Mutating a Minibinder Against a Small CPxCG-Related Zinc Finger Protein

The target, a small CPxCG-related zinc finger protein from Halobacteriales, possibly one domain of it: MPDRDDPSEGDDGPRPGDRDANVIDRENLRAGVVTCPLCGRQLVDPMANAVVYGVVDDVTAENADAIECPVCDGVTFVVDE

The starting design, a 74-residue minibinder: PRIKVIKKEGLSEEEIEKQMEEIIEELVEKAKKHGVRNAKQIEAMFEYIKKRAEKDGPKYVKIVERIKEKILNN

Folding the sequences together gives this model.
Amino acid sequence: MPDRDDPSEGDDGPRPGDRDANVIDRENLRAGVVTCPLCGRQLVDPMANAVVYGVVDDVTAENADAIECPVCDGVTFVVDE
Amino acid sequence: PRIKVIKKEGLSEEEIEKQMEEIIEELVEKAKKHGVRNAKQIEAMFEYIKKRAEKDGPKYVKIVERIKEKILNN
């Protein structure tokens, strides 16, 4: 009976498919309309903070893998729809 | 730097691996700052990174797996 004192353990814990707070759509990146899901600030120039952790010649909205928020220093992954 | 990327031209395989490690470790450290600390969340991050590496080739997938194990076995 003592191990159920943490009711949020099974409910609010993150799950592999529940990373919406940590992701943004590539369509929004292409449009330049990116709001950081971690702090809620709109990014003025999201591509200036783009990260690619693969091999590319140039960083573009099509190959960006993540965006760093200049306000909170959080990282948000770019996903395809 | 605001834009982080691994340039293909002029880098040896060892240099590419080092840059991948530096970039990925920094991303993980920033994620930990915002509450991503359990192995499940870190593994979810690495699934996105691995999917990207698959586009570059199987050796890059192996590099990502090595980095992931280093971070999770920390």

The target site combines a largely hydrophobic loop, Ala50 to Val59, with strands bearing the nonpolar Val75 and Phe77 and the acidic Asp65 and Glu68. The binder lays its N-terminal segment along that loop and presents its first two helices to the neighboring surface. All structures and effects on binding described here are computed, not measured.

Each step mutates the working design, the best binder so far, which changes only where stated.

1. Q41S shortens a glutamine in the binder's second helix that only grazes target Pro14. In a word, the prediction is neutral. The serine brushes target Arg19, and the binder shifts, gaining contact with target Phe77 but losing some along the loop. Neither side chain appears to contribute much.

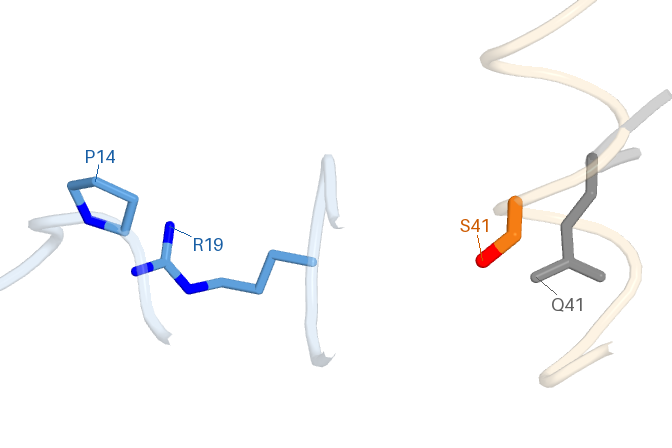
Q41S near target Pro14 and Arg19, with the old side chain gray, the new one orange and target residues blue. Throughout, dashed lines are the polar contacts of just the one model drawn; the text follows the consensus of the predictions, so the two can differ.

2. K4R+K8R+I23E alters the N-terminal segment and first helix. Binder Lys4 pairs with target Glu68, while Lys8 and Ile23 touch target Val55 and Tyr53, respectively. The mutations are predicted to make the binder less potent than the working design. No reliable placement emerges. Putting a charge against an aromatic ring at position 23 may be costly, but the three effects cannot be separated.

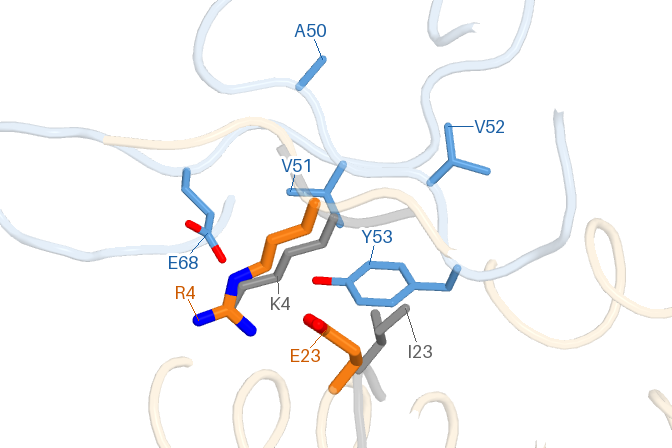
K4R and I23E with target Ala50 to Tyr53 and Glu68.

3. A44L enlarges a second-helix alanine that has no stable target contact. The variant is expected to roughly equal the working design in binding. The leucine reaches target Ala21, but binder His34 loses a hydrogen bond to target Gly74. This peripheral packing seems to add little overall.

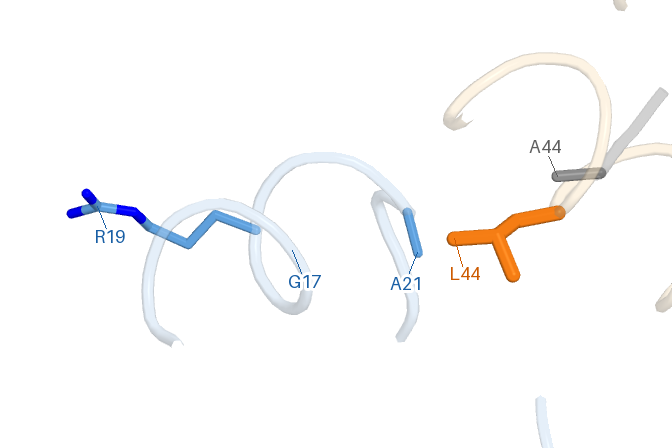
A44L with target Gly17, Arg19 and Ala21.

4. A53V+I67V changes residues in the second and third helices, neither in steady contact with the target. The predicted verdict is better, and the variant becomes the working design. Binder Val53 now meets target Tyr53, while Val67 remains out of contact, and binder Arg2 gains a backbone hydrogen bond to target Ala48. Extra nonpolar cover for the tyrosine is a plausible cause, although neither mutation is tested alone.

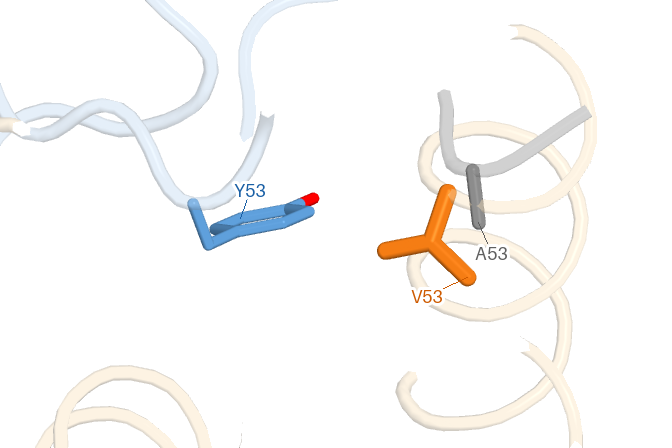
A53V beside target Tyr53.

5. I3F+H34Y replaces binder Ile3, which rests against target Ala48 and Val59, and His34, a loop residue that hydrogen-bonds to the backbone of target Cys72. The pair is expected to weaken binding. Phe3 adds contact with target Met47, but Tyr34 lacks the histidine's bond, and binder Lys4 loses its backbone bond to target Ala50. Larger rings may not repay the lost hydrogen bonds.

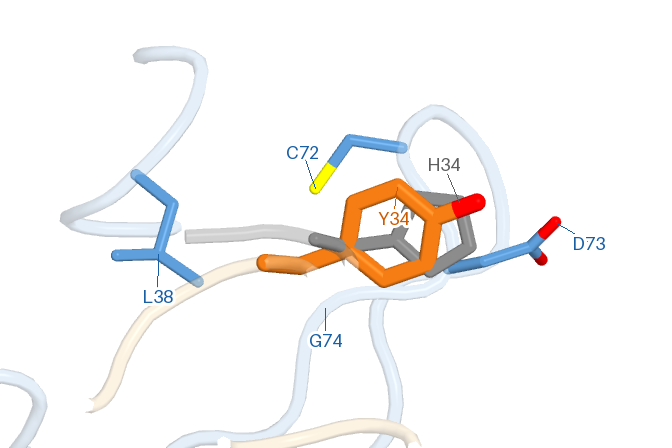
H34Y with target Leu38, Cys72, Asp73 and Gly74.

6. D56R reverses the charge of a second-helix residue that touches target Val55 and hydrogen-bonds to its backbone. The variant is expected to surpass the working design in binding, and it is carried forward. Arg56 forms a salt bridge with target Asp65, bonds to the backbone of target Asp65's neighbor Asn63 and lies against target Tyr53. Arginine probably suits this spot because its long stem can cover the ring while its positive tip reaches the acid.

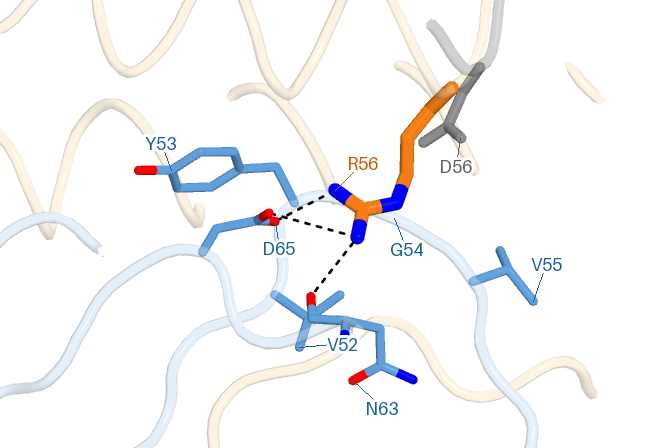
D56R with target Tyr53, Val55, Asn63 and Asp65.

7. I3V+V36M trims binder Ile3, which contacts target Ala48 and Val59, and lengthens Val36, a loop residue that skims target Asn22. The computed effect is best called neutral. Val3 keeps both partners and Met36 reaches target Ala21. A smaller branched side chain appears sufficient at position 3.

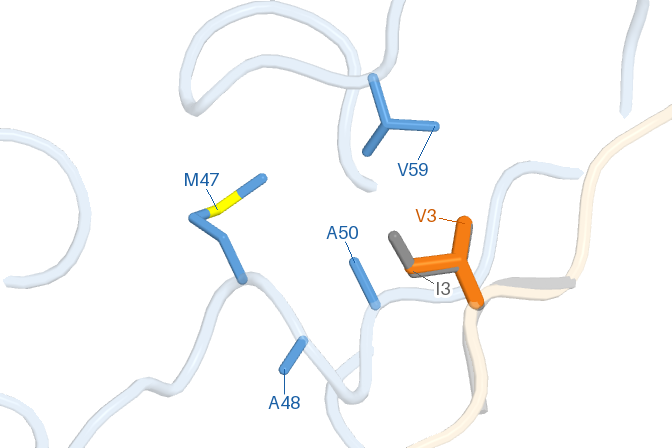
I3V with target Met47, Ala48, Ala50 and Val59.

8. R52K exchanges one base for another in the second helix, where binder Arg52 lies against target Tyr53 and forms salt bridges with target Asp65 and Asp80. The mutation is predicted to leave the binder far less potent. Lysine keeps these interactions, though binder Tyr48 loses target Val23 and the first helix loses some packing. The contacts do not readily explain so large a drop; arginine's flat, branched tip may offer a geometry that charge alone cannot.

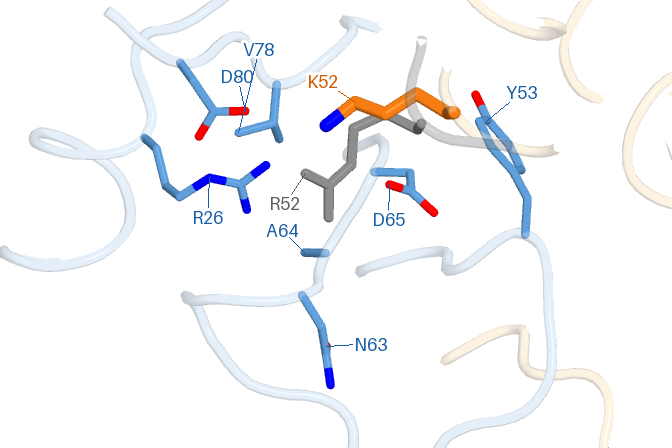
R52K with target Arg26, Tyr53, Asp65 and Asp80.

9. K4R+K32M+K68R replaces three binder lysines. Lys4 pairs with target Glu68, touches target Val51 and makes backbone bonds to target Ala50 and Val52; the other two, in the first and third helices, have no steady partner. The variant is expected to outperform the working design in binding, and takes its place. Arg4 repeats the lysine's interactions and the others stay off the target, so the contacts leave the gain unexplained. K4R is thus tolerated here, which suggests that the trouble in step 2 lay in its companions.

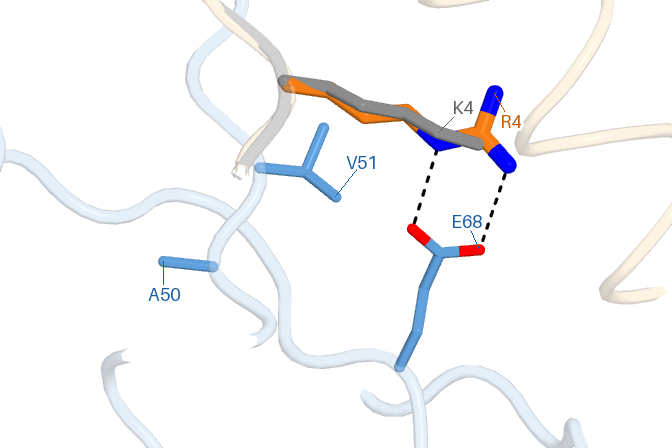
K4R with target Ala50, Val51 and Glu68.

10. L27F+K30M alters the first helix. Binder Leu27 sits among target Val51, Tyr53, Glu68 and Val75, and Lys30 forms a salt bridge with that glutamate. In short, the prediction is much worse. Phe27 reaches target Ala66 and Phe77, but Met30 retains only target Asp73, and binder Ala31 leaves target Val75. The lost charge pair, crowding by the ring, or both may be responsible.

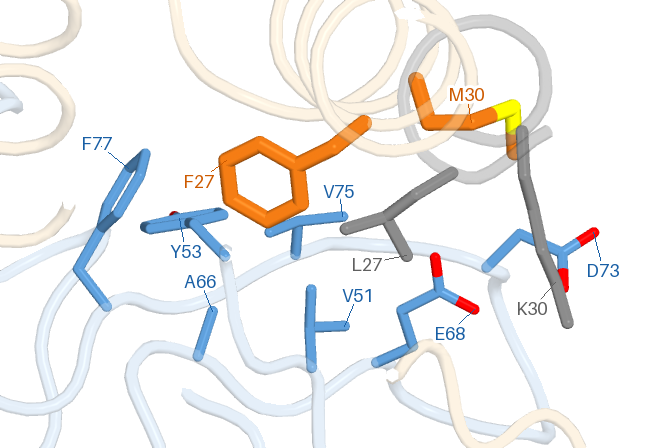
L27F and K30M with target Val51, Tyr53, Glu68, Val75 and Phe77.

11. Y48R+I49S makes two second-helix positions more polar. Binder Tyr48 covers target Val23, Phe77 and Val79, and Ile49 contacts target Tyr53 and Phe77. Predicted potency falls sharply. Arg48 gains a salt bridge with target Asp20 but leaves Phe77 and Val79, while Ser49 hardly reaches either ring. A new charge pair seems poor compensation for uncovering a hydrophobic patch.

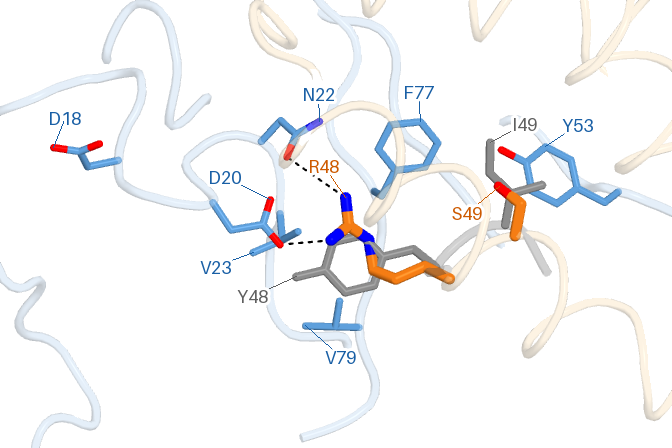
Y48R and I49S with target Asp20, Val23, Tyr53, Phe77 and Val79.

12. V36M+M45L changes binder Val36, at the fringe by target Asn22, and Met45, which touches target Phe77 from the second helix. The variant is expected to fall far short of the working design in binding. Met36 meets the asparagine and Leu45 still meets the ring, but binder Lys30 loses packing against target Glu68 and Asp73. V36M was tolerated in step 7, so suspicion falls on the branched, less flexible leucine, though it is not tested alone.

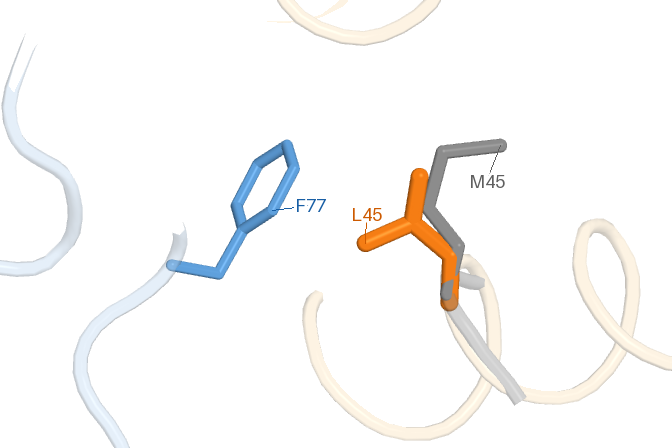
M45L beside target Phe77, with the old binder laid onto the new pose.

13. V36A+R52D shrinks binder Val36, again near target Asn22, and reverses the charge of Arg52, the partner of target Asp65 and Asp80. The one-word prediction is worse. Ala36 remains marginal, while Asp52 loses the salt bridges and sits close to target Asp65. Repulsion is a likely contributor, though it cannot explain why lysine fared worse still in step 8.

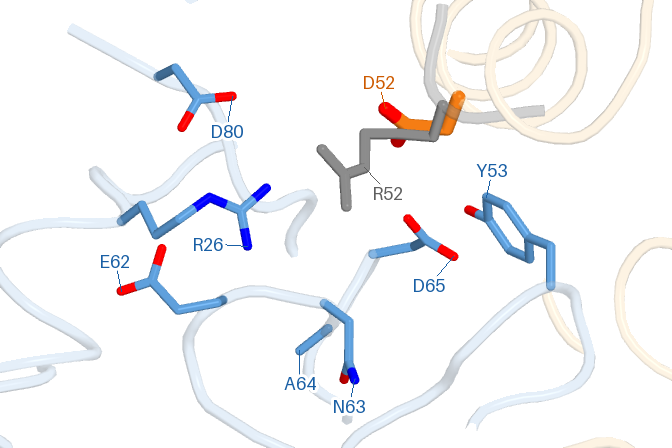
R52D with target Arg26, Tyr53, Asp65 and Asp80.

14. R4E+V36Q+R56I replaces binder Arg4 and Arg56, paired with target Glu68 and Asp65 respectively, and Val36 beside target Asn22. The mutations are predicted to make the binder much less potent. Glu4 keeps its backbone bonds but faces a like charge, Gln36 contacts the asparagine, and Ile56 touches target Tyr53 and Gly54 without polar bonds. Losing the salt bridges probably accounts for much of the decline.

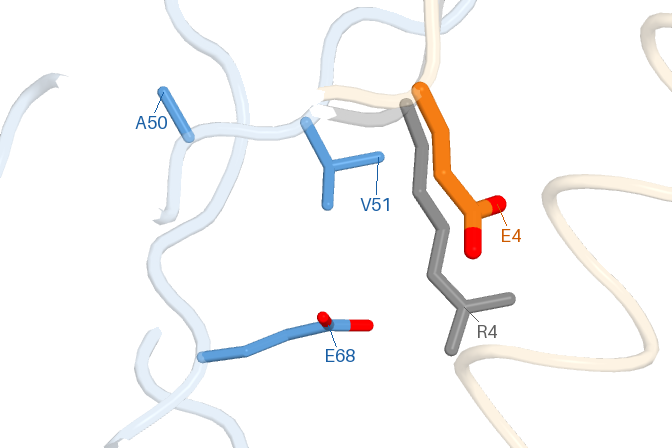
R4E with target Ala50, Val51 and Glu68.

15. R2A+Y48G truncates binder Arg2, whose backbone bonds to target Ala48, and Tyr48, which lies over target Val23, Phe77 and Val79. The variant is expected to trail the working design in binding. Ala2 makes only glancing contact and Gly48 nothing lasting. As in step 11, exposing the hydrophobic patch is a likely cost, and glycine may also loosen the helix.

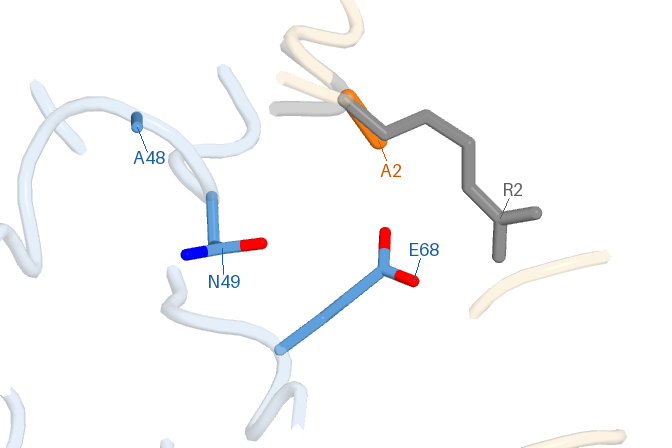
R2A with target Ala48, Asn49 and Glu68.

16. P1M+I49R+V53Y replaces binder Pro1, against target Ala48, along with Ile49 and Val53, which both touch target Tyr53. Summed up, the prediction is far worse. The binder can no longer be placed with confidence. A charge and a bulky ring may overfill the nonpolar space around the target tyrosine, but no structure supports this inference.

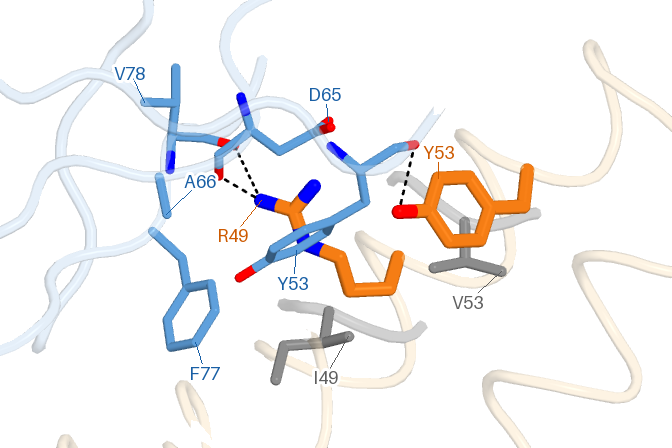
I49R and V53Y with target Tyr53, Asp65 and Phe77.

17. I49V+R52Q shortens binder Ile49, against target Tyr53 and Phe77, and neutralizes Arg52, which pairs with target Asp65 and Asp80. The binder is predicted to lose potency. Val49 keeps both rings, while Gln52 offers a hydrogen bond to target Asp65 in place of the salt bridges. With steps 8 and 13, this suggests a preference for arginine itself at position 52.

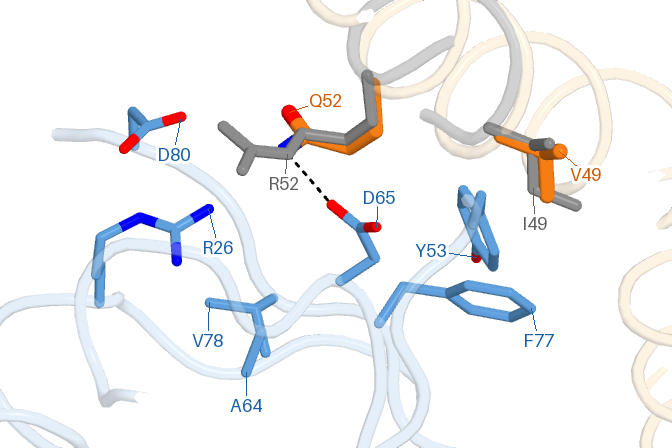
R52Q and I49V with target Tyr53, Asp65, Phe77 and Asp80.

18. I3H+V5L+I6L alters the N-terminal segment, where binder Ile3 touches target Ala48 and Val59, Val5 touches target Val52 and Val59, and Ile6 lies along target Gly54 and Val55. The variant is expected to fall short of the working design in binding. The segment slides: His3 now makes a backbone bond to target Val52, Leu5 makes one to target Val56, and Leu6 is almost free. The original beta-branched residues, which favor extended backbones, may help hold the register.

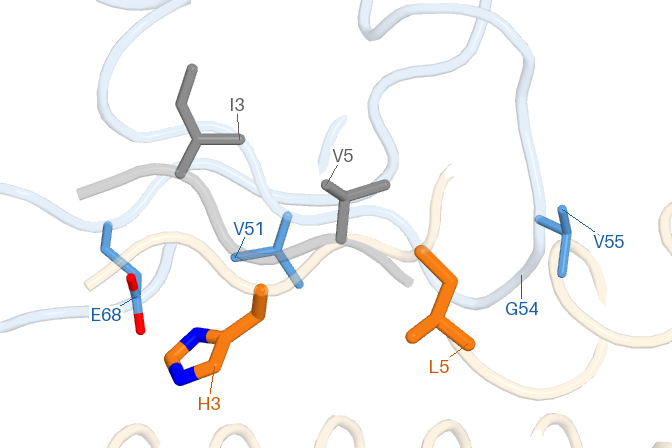
I3H and V5L with target Val51, Gly54, Val55 and Glu68, the old binder laid onto the new pose.

The best design is that of step 9, carrying K4R+K32M+A53V+D56R+I67V+K68R. It is predicted to bind far better than the starting design, with a confidently modelled interface.

Final sequence: PRIRVIKKEGLSEEEIEKQMEEIIEELVEKAMKHGVRNAKQIEAMFEYIKKRVEKRGPKYVKIVERVREKILNN

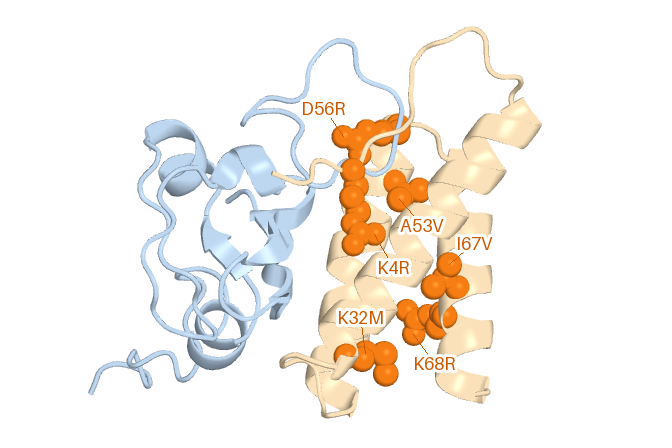
The final complex, with the target pale blue, the binder pale orange and side chains that differ from the start as orange spheres.

The predictions favor a binder whose N-terminal segment pairs, backbone to backbone, with the target from Ala48 to Gly54, using beta-branched residues at binder positions 3, 5 and 6. Around target Tyr53, Val75 and Phe77 they favor a fitted nonpolar surface, supplied by binder Leu27, Met45, Tyr48, Ile49 and Val53. The target's acids call for positive partners: binder Arg4 and Lys30 for Glu68, and binder Arg52 and Arg56 for Asp65, with Arg52 also reaching Asp80. Binder His34 adds a hydrogen bond to the backbone of target Cys72.

The clearest single-mutation evidence supports arginine at binder positions 52 and 56, and at 52 even lysine is a poor substitute. Combined mutations suggest avoiding acids opposite the target's acids, polar or oversized residues in the hydrophobic center, and changes that shift the N-terminal register. Peripheral binder positions 41 and 44 appear to tolerate change but offer little predicted gain.